The target is a BUB1 N-terminal domain-containing protein from Spirurina.

Target sequence: MVVGFFESLPPFVKTLPETKQLDYVLNQLKWMENNFDDDENNHRLRKAAMETVLRYSVESNPFYNDERLLYVFCIVGKLSRTMGMKLVMEELHNRKQFYELAEFYVKWAEIFAEERNKERFNEIWSKAVKANAKPISRVDEAFR

Starting minibinder: NEELRRELARARSLKARIEELEEEDDDDDDDDDEDDILLLALFALGLLKEIAKRFGIPKEDYREEYEEIKDVYERRRRRRQ

Here is the predicted structure of the unmutated complex.
């Protein structure tokens, strides 16, 4: 019997303020990411990350555009067999999730920087400017 | 409007990918396909709402497609819980 990720969290987590619950979840996912690198544990990580994005990706949720949630989407993208990181970022942009968050464009552009794809890197920069992503200093730092 | 056509084509492409995954044999990688279906549905629902807002499309013009994808999402999400 497989128990869901949120169901398996210690009971005290549910007593925390909502932002602290997200902190706890993110720390658990980061710990799994850094400490497990075999296929079975990557499957567990992917499932936990997926459950997390599904839980918080409702427009009425106060963390809908939160940078911590963005990090979890990046985990999902790295571990997805059919979606991949590029498609996840494109679809997040298409639905305007994280649209004004500078870090979204920075993480998206990093994909192309690692590939040495200057053309696509500059396209992401243009999108960040067009969206007036904040903080502007983060955009300027990353794309100078 | 050409921009509208492009956005609608994108939404239809996501729906087609969902339908493709739903037609696959469930005996192989049900859990992995389930996550991909959920993620694609999440994205498709968000994209349809953005198109409607941006181009002023009445809810009745996309309601059937939206509810169809929403039904897939809610059924699959309940299975996960």
């Amino acid at each position: 019997m497989v128990v869901g990720f949120f169901e398996s969290l210690p009971p005290f987590v549910k007593t925390l303020p909502e932002t602290k619950q997200l902190d706890y979840v993110l720390n658990q996912l980061k710990w799994m990411e850094n400490n497990f690198d075999d296929d079975e544990n990557n499957h567990r990580l992917r499932k936990a990350a997926m459950e997390t994005v599904l839980r918080y990706s409702v427009e009425s949720n106060p963390f809908y555009n939160d940078e911590r949630l963005l990090y979890v989407f990046c985990i999902v993208g790295k571990l997805s067999r059919t979606m991949g990181m590029k498609l996840v970022m494109e679809e997040l942009h298409n639905r305007k999730q994280f649209y004004e968050l500078a870090e979204f464009y920075v993480k998206w552009a990093e994909i192309f920087a690692e590939e040495r794809n200057k053309e696509r890197f500059n396209e992401i920069w243009s999108k960040a400017v067009k969206a007036n992503a904040k903080p502007i200093s983060r955009v300027d730092e990353a794309f100078r | 409007n050409e921009e509208l056509r492009r956005e609608l084509a994108r939404a239809r492409s996501l729906k087609a990918r969902i339908e493709e995954l739903e037609e696959e044999d469930d005996d192989d990688d049900d859990d992995d396909d389930e996550d991909d279906i959920l993620l694609l549905a999440l994205f498709a629902l968000g994209l349809l709402k953005e198109i409607a807002k941006r181009f002023g499309i009445p809810k009745e013009d996309y309601r059937e497609e939206y509810e169809e994808i929403k039904d897939v999402y809610e059924r699959r999400r309940r299975r996960r819980q």

Nothing described here has been made or tested: the structures and the effects on binding are all computed predictions.

The predicted affinity conferred by p.Leu39Ile/p.Arg80Val trails that of the parent, meaning the best design so far, here the starting one. In binder helix 2, Ile39 keeps the leucine's contacts with target Met50 and Met83 and adds Val53 and Leu54. In helix 3, Val80 gives up the arginine's hydrogen bond to the target Lys47 backbone and most of its packing against Met50 and Glu51. Either mutation could be responsible, and neither is kept.

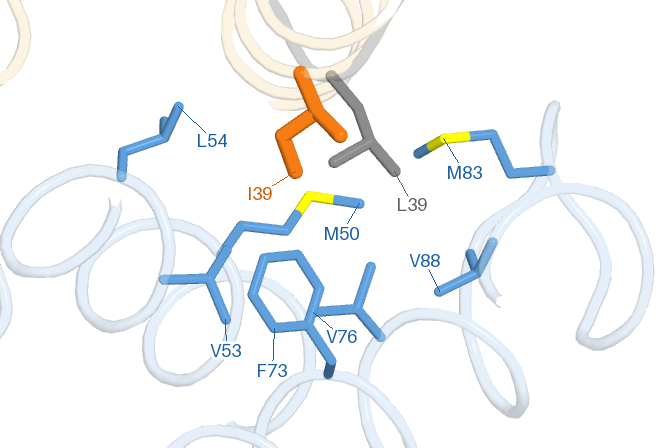
The p.Leu39Ile site, with the old side chain gray, the new one orange, and target residues including Met50, Val53, Leu54 and Met83 blue. In every panel, a dashed line is a polar contact in that particular model; the text counts only contacts that most of the models share.

In the model, p.Asp31Trp/p.Arg77Phe appears to impair binding. Binder Trp31, in helix 2, still lies against target Lys47 and also reaches His43. Arg77, in binder helix 3, rests on target Leu54 and hydrogen-bonds to its backbone, whereas Phe77 finds no stable partner. That loss may outweigh the added aromatic contact, and the parent stays.

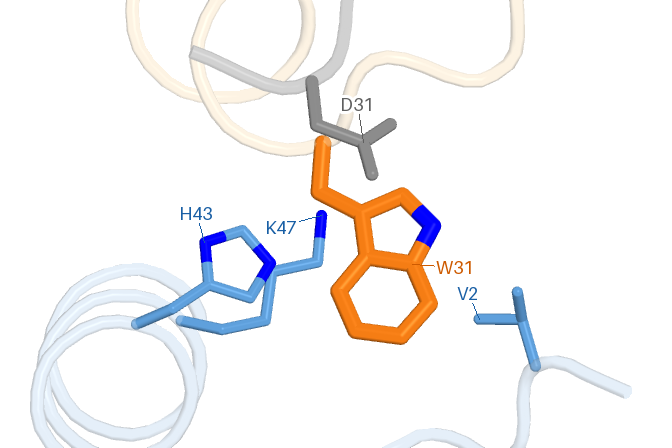
Binder p.Asp31Trp beside target Val2, His43 and Lys47.

Taken as a pair, p.Leu39Ala/p.Leu47Trp is predicted to disfavor binding strongly. In the parent, Leu39 sits against target Met50 and Met83, and binder Leu47 against target Asn94. The mutant cannot be placed reliably on the target, so its contacts are unknown. Alanine may leave a hydrophobic gap, or tryptophan may be too bulky. Both are dropped.

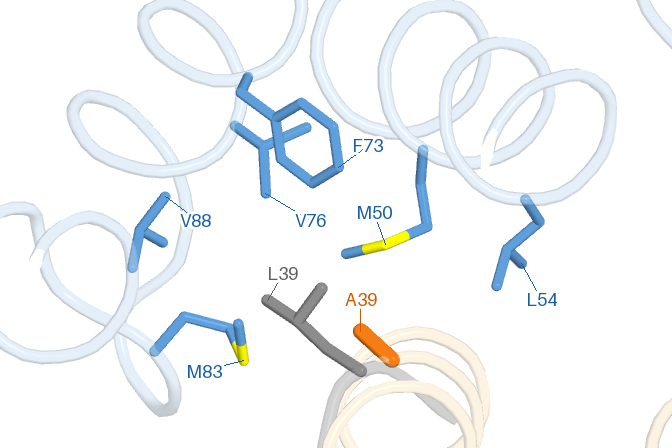
Binder p.Leu39Ala among target residues including Met50, Leu54, Phe73 and Met83.

Carrying p.Leu38Phe, the binder is expected to bind the target less readily. Either side chain at this helix 2 position touches target Leu54, so the ring finds no new partner. Binder Phe43 gains contact with target Leu87, but binder Asp32 and Asp35 lose salt bridges to target Arg81 and Arg46, respectively. The larger residue may shift the helix, and Leu38 stays.

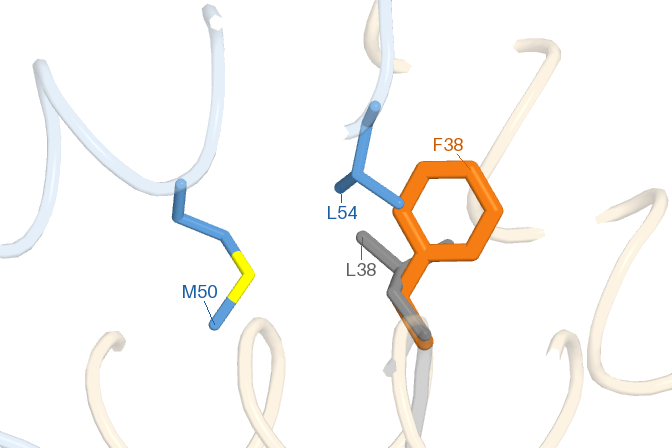
Binder p.Leu38Phe with target Met50 and Leu54.

With p.Asp32Trp, predicted binding holds steady. The tryptophan, in helix 2, lies against target Arg46 and Arg81 as the aspartate does, but cannot pair with their charges. Other contacts come and go: binder Asp31 reaches target His43, while binder Leu38 leaves target Leu54. The salt bridges at position 32 seem replaceable, but with no gain the parent is retained.

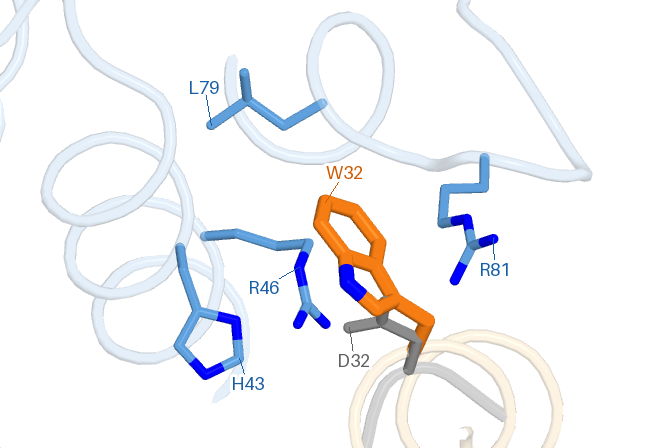
Binder p.Asp32Trp near target His43, Arg46, Leu79 and Arg81.

The computed effect of p.Asp32Pro/p.Leu39Arg on target engagement is a large reduction, and the pair is discarded. No dependable bound arrangement emerges, so any explanation rests on general chemistry. Proline can disrupt helix 2, and arginine brings a charge to where binder Leu39 meets the nonpolar side chains of target Met50 and Met83.

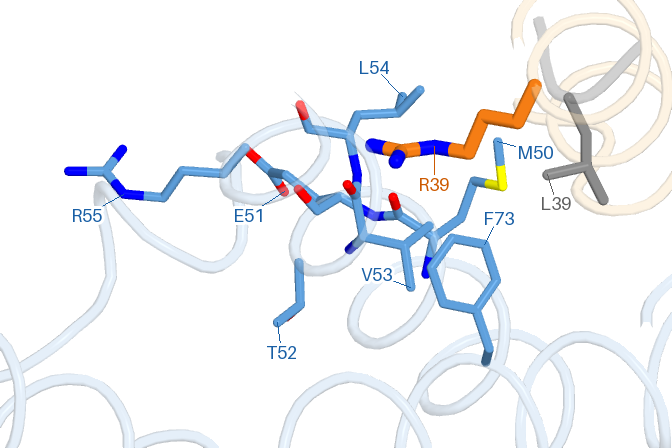
Binder p.Leu39Arg, laid onto the parent's pose, with target residues including Met50, Val53, Leu54 and Phe73.

The predicted affinity conferred by p.Arg17Lys/p.Asp36Glu exceeds that of the parent. In binder helix 1, Arg17 only grazes target Thr82 and Leu87, whereas Lys17 hydrogen-bonds to the Thr82 backbone. In helix 2, Glu36 keeps the aspartate's hydrogen bonds to target Ser80 and Thr82, adds one to the Arg81 backbone and packs against Met50 and Ser80. Its extra methylene plausibly supplies the reach, though this mutant does not separate the two mutations. Both are carried forward in the new parent.

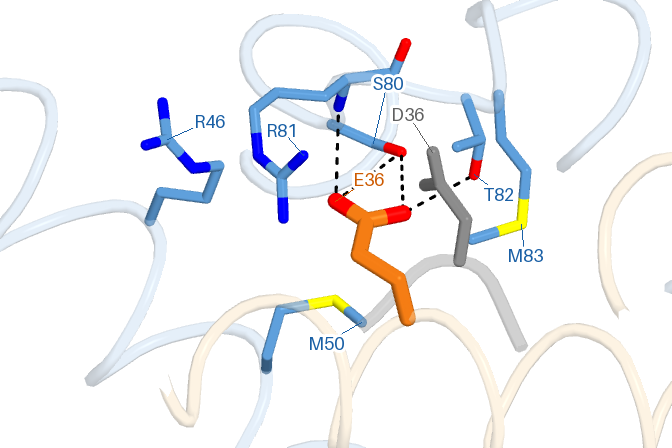
Binder p.Asp36Glu with target residues including Met50, Ser80, Arg81 and Thr82.

In the model, p.Asp32Leu appears to have no real effect on binding. Leu32 rests on target Arg46, replacing the aspartate's contact with His43 and its salt bridges to Arg46 and Arg81. Binder Glu24 now pairs with target Arg81, which may compensate. The parent keeps Asp32.

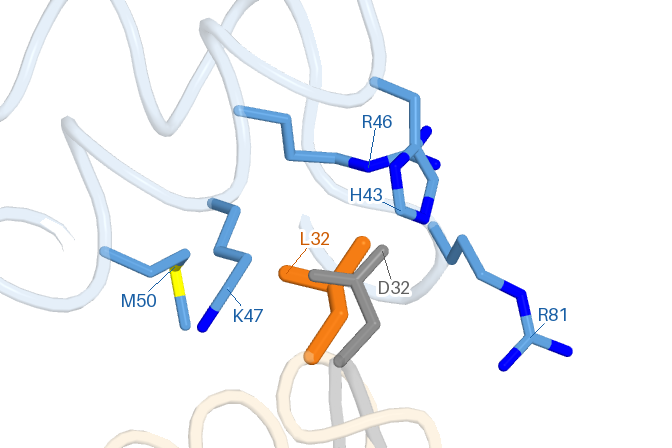
Binder p.Asp32Leu near target residues including His43, Arg46 and Arg81.

Taken together, p.Asp33Glu/p.Glu36Asp is predicted to disfavor binding. Binder Asp33, in helix 2, forms a salt bridge with target Arg81, but Glu33 makes no lasting contact. Binder Asp36 still hydrogen-bonds to target Ser80 and Thr82 and now pairs with Arg46, yet no longer reaches Met50 or the Arg81 backbone. Both mutations preserve charge, which points to side-chain length. Neither is kept.

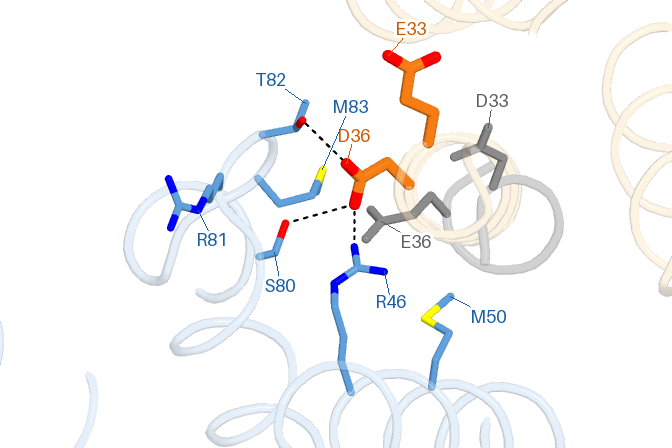
Binder p.Asp33Glu/p.Glu36Asp with target residues including Arg46, Ser80, Arg81 and Thr82.

Carrying p.Arg10Glu/p.Lys17Leu, the binder is expected to bind less readily. Arg10, in binder helix 1, forms salt bridges with target Glu90 and Glu91, so glutamate there probably turns attraction into repulsion. Binder Leu17 cannot make the lysine's hydrogen bond to the target Thr82 backbone and only brushes that residue. Either loss could matter, and the parent stays.

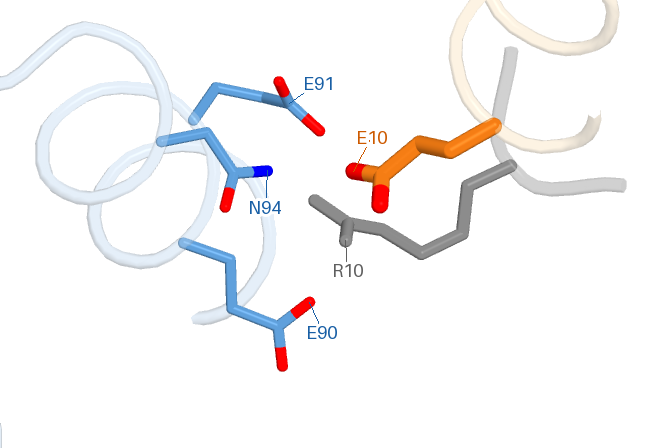
Binder p.Arg10Glu beside target Glu90, Glu91 and Asn94.

With p.Glu36Asp/p.Leu47Tyr, predicted binding weakens sharply. Binder Asp36 again falls short of target Met50 and the Arg81 backbone. Farther along helix 2, Tyr47 settles against target Asn94, which the leucine scarcely reaches in this parent. The shorter acid is a plausible cause, but the tyrosine's share cannot be separated out. Both are dropped.

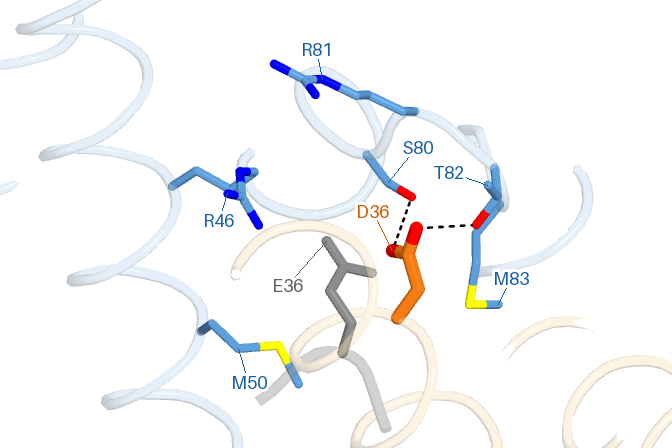
Binder p.Glu36Asp among target residues including Met50, Ser80, Arg81 and Thr82.

The computed effect of p.Asp35Leu on target engagement is an improvement over the parent. Asp35, in binder helix 2, lies on target Met50 and Leu54 with its charge close to that of Glu51. Leu35 packs against target Lys47, Met50 and Glu51. The gain belongs to this mutation alone, and likely comes from removing the repulsion while covering the methionine and the aliphatic stems of its charged neighbors. This mutant becomes the parent.

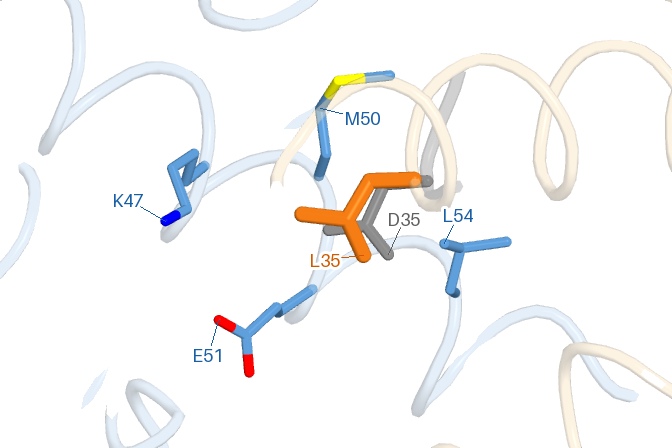
Binder p.Asp35Leu with target Lys47, Met50, Glu51 and Leu54.

The predicted affinity conferred by p.Leu40Met trails that of the parent. Both side chains touch target Thr82 and Met83 from helix 2, so the local contacts do not explain the result. Elsewhere, binder Lys17 loses its hydrogen bond to target Thr82 and binder Asp32 leaves target Lys47, suggesting a small shift in fit. Leu40 stays.

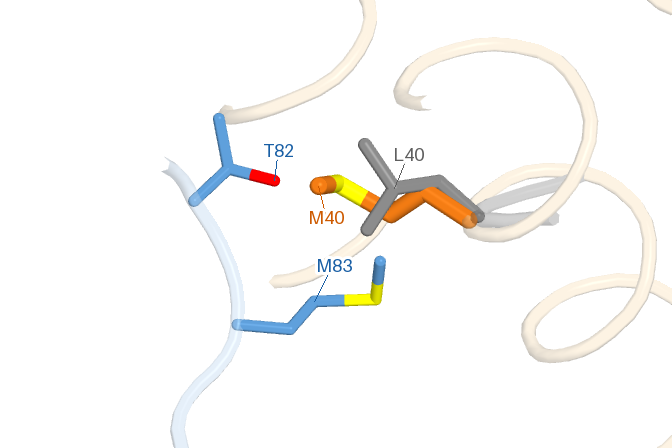
Binder p.Leu40Met beside target Thr82 and Met83.

In the model, p.Asp32Glu/p.Glu50Gln appears to leave binding much as it is. Binder Glu32 keeps the salt bridges to target Arg46 and Arg81, and adds a hydrogen bond to His43 and packing against Arg46. Later in helix 2, binder residue 50 touches target Asn94 with or without its charge. The extra contacts bring no evident benefit, and the pair is not adopted.

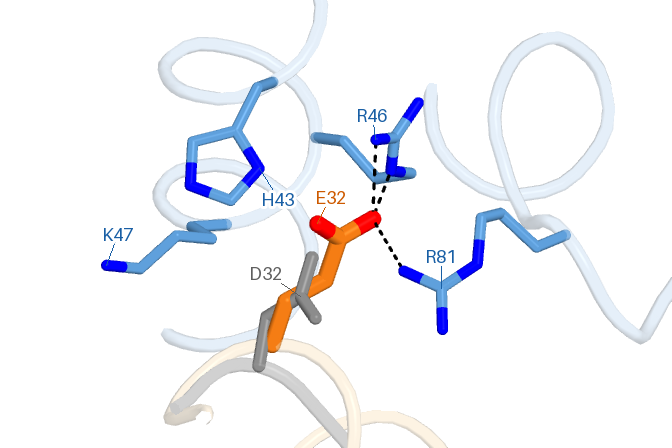
Binder p.Asp32Glu with target His43, Arg46, Lys47 and Arg81.

Taken as a pair, p.Asp32Glu/p.Asp33Ile is predicted to be binding-neutral. Binder Glu32 hydrogen-bonds to target His43 and pairs with Arg46, but only packs against Arg81. Binder Ile33 also gives up a salt bridge to that arginine, and binder Lys17 loses its bond to target Thr82. Charge pairing with target Arg81 from these positions thus seems dispensable. The parent is unchanged.

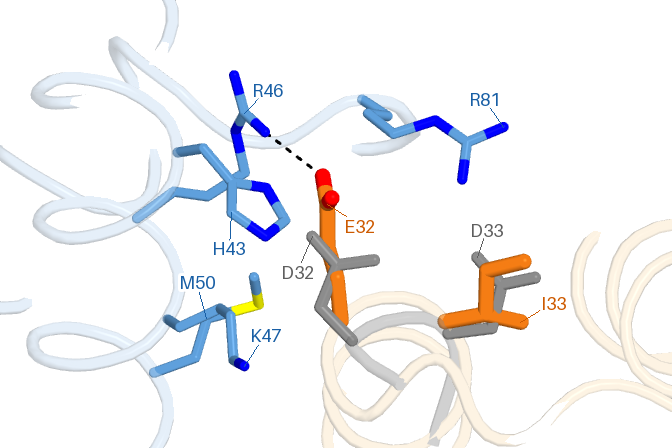
Binder p.Asp32Glu/p.Asp33Ile near target residues including His43, Arg46 and Arg81.

Carrying p.Glu36Asp alone, the binder is expected to bind far less readily. Asp36 keeps a hydrogen bond to target Thr82 and gains a salt bridge to Arg46, but loses the bonds to Ser80 and the Arg81 backbone, along with the packing against those residues and Met50. Binder Lys17 also lets go of target Thr82. This isolates position 36 and supports the inference that glutamate's reach is what counts. Glu36 stays.

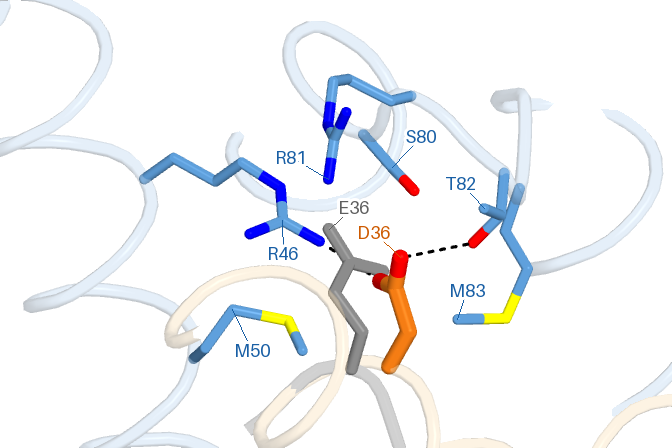
Binder p.Glu36Asp with target residues including Arg46, Met50, Ser80 and Thr82.

With p.Leu42Asn/p.Phe43Trp, predicted binding weakens greatly. Leu42, in binder helix 2, rests on target Arg95, which the polar asparagine hardly reaches. Binder Phe43 sits among target Phe73, Met83, Glu91, Leu92 and Arg95, and tryptophan keeps most of these but trades Leu92 for Val88. Lost packing or an oversized ring could be responsible, and neither mutation is kept.

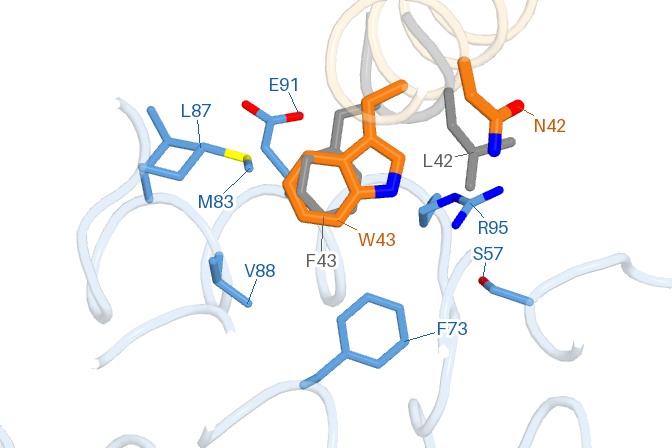
Binder p.Leu42Asn/p.Phe43Trp among target residues including Phe73, Met83, Val88 and Arg95.

For p.Asp32Glu alone, computed target engagement is comparable to the parent's. The longer acid gains a hydrogen bond to target His43 and packing against Arg46, but loses the salt bridge to Arg81. The exchange seems even, and Asp32 is retained.

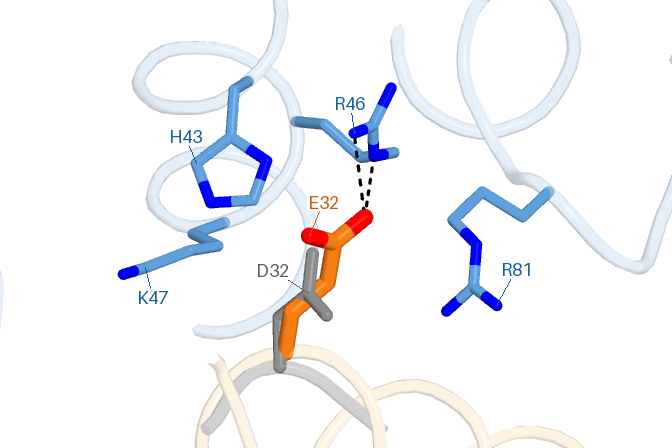
Binder p.Asp32Glu beside target His43, Arg46, Lys47 and Arg81.

The best design overall carries p.Arg17Lys/p.Asp35Leu/p.Asp36Glu. It is predicted to bind far better than the starting design, and its interface is modelled with confidence.

Final sequence: NEELRRELARARSLKAKIEELEEEDDDDDDDDDELEILLLALFALGLLKEIAKRFGIPKEDYREEYEEIKDVYERRRRRRQ

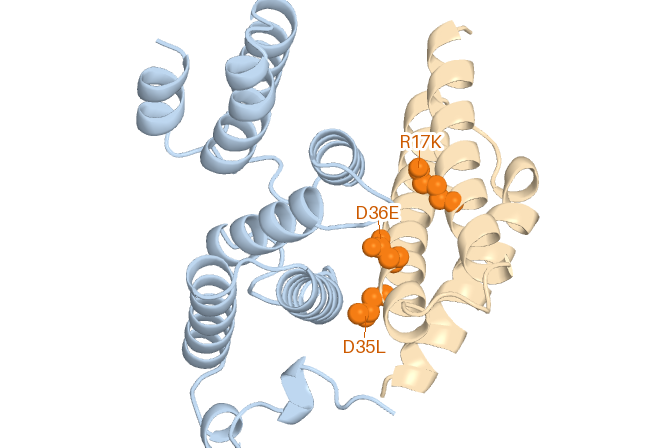
The whole final complex, with the target pale blue, the binder pale orange and the side chains that differ from the start as orange spheres.

Against this target, the predictions favor a binder whose helix 2 carries most of the interface. The clearest preferences are glutamate at binder position 36, long enough to engage both target Met50 and the Ser80 to Thr82 loop, and leucine rather than aspartate at position 35, beside target Met50 and Glu51. Binder leucines 38, 39, 40 and 42, together with Phe43, cover a largely nonpolar target surface that includes Met50, Leu54, Phe73, Met83 and Leu92. From binder helix 1, Arg10 complements target Glu90 and Glu91, and binder Lys17 donates a hydrogen bond to the target Thr82 backbone, although neither is varied alone. Binder position 32 is permissive: tryptophan, leucine and glutamate each leave predicted binding about level.

The predictions argue against shortening binder Glu36, and against phenylalanine at 38 or methionine at 40. On the less certain evidence of paired mutations, they also disfavor replacing binder Leu39, putting proline at 32, reversing the charge at 10, making 42 polar, enlarging 43 or 47, and swapping the helix 3 arginines at 77 and 80 for nonpolar residues.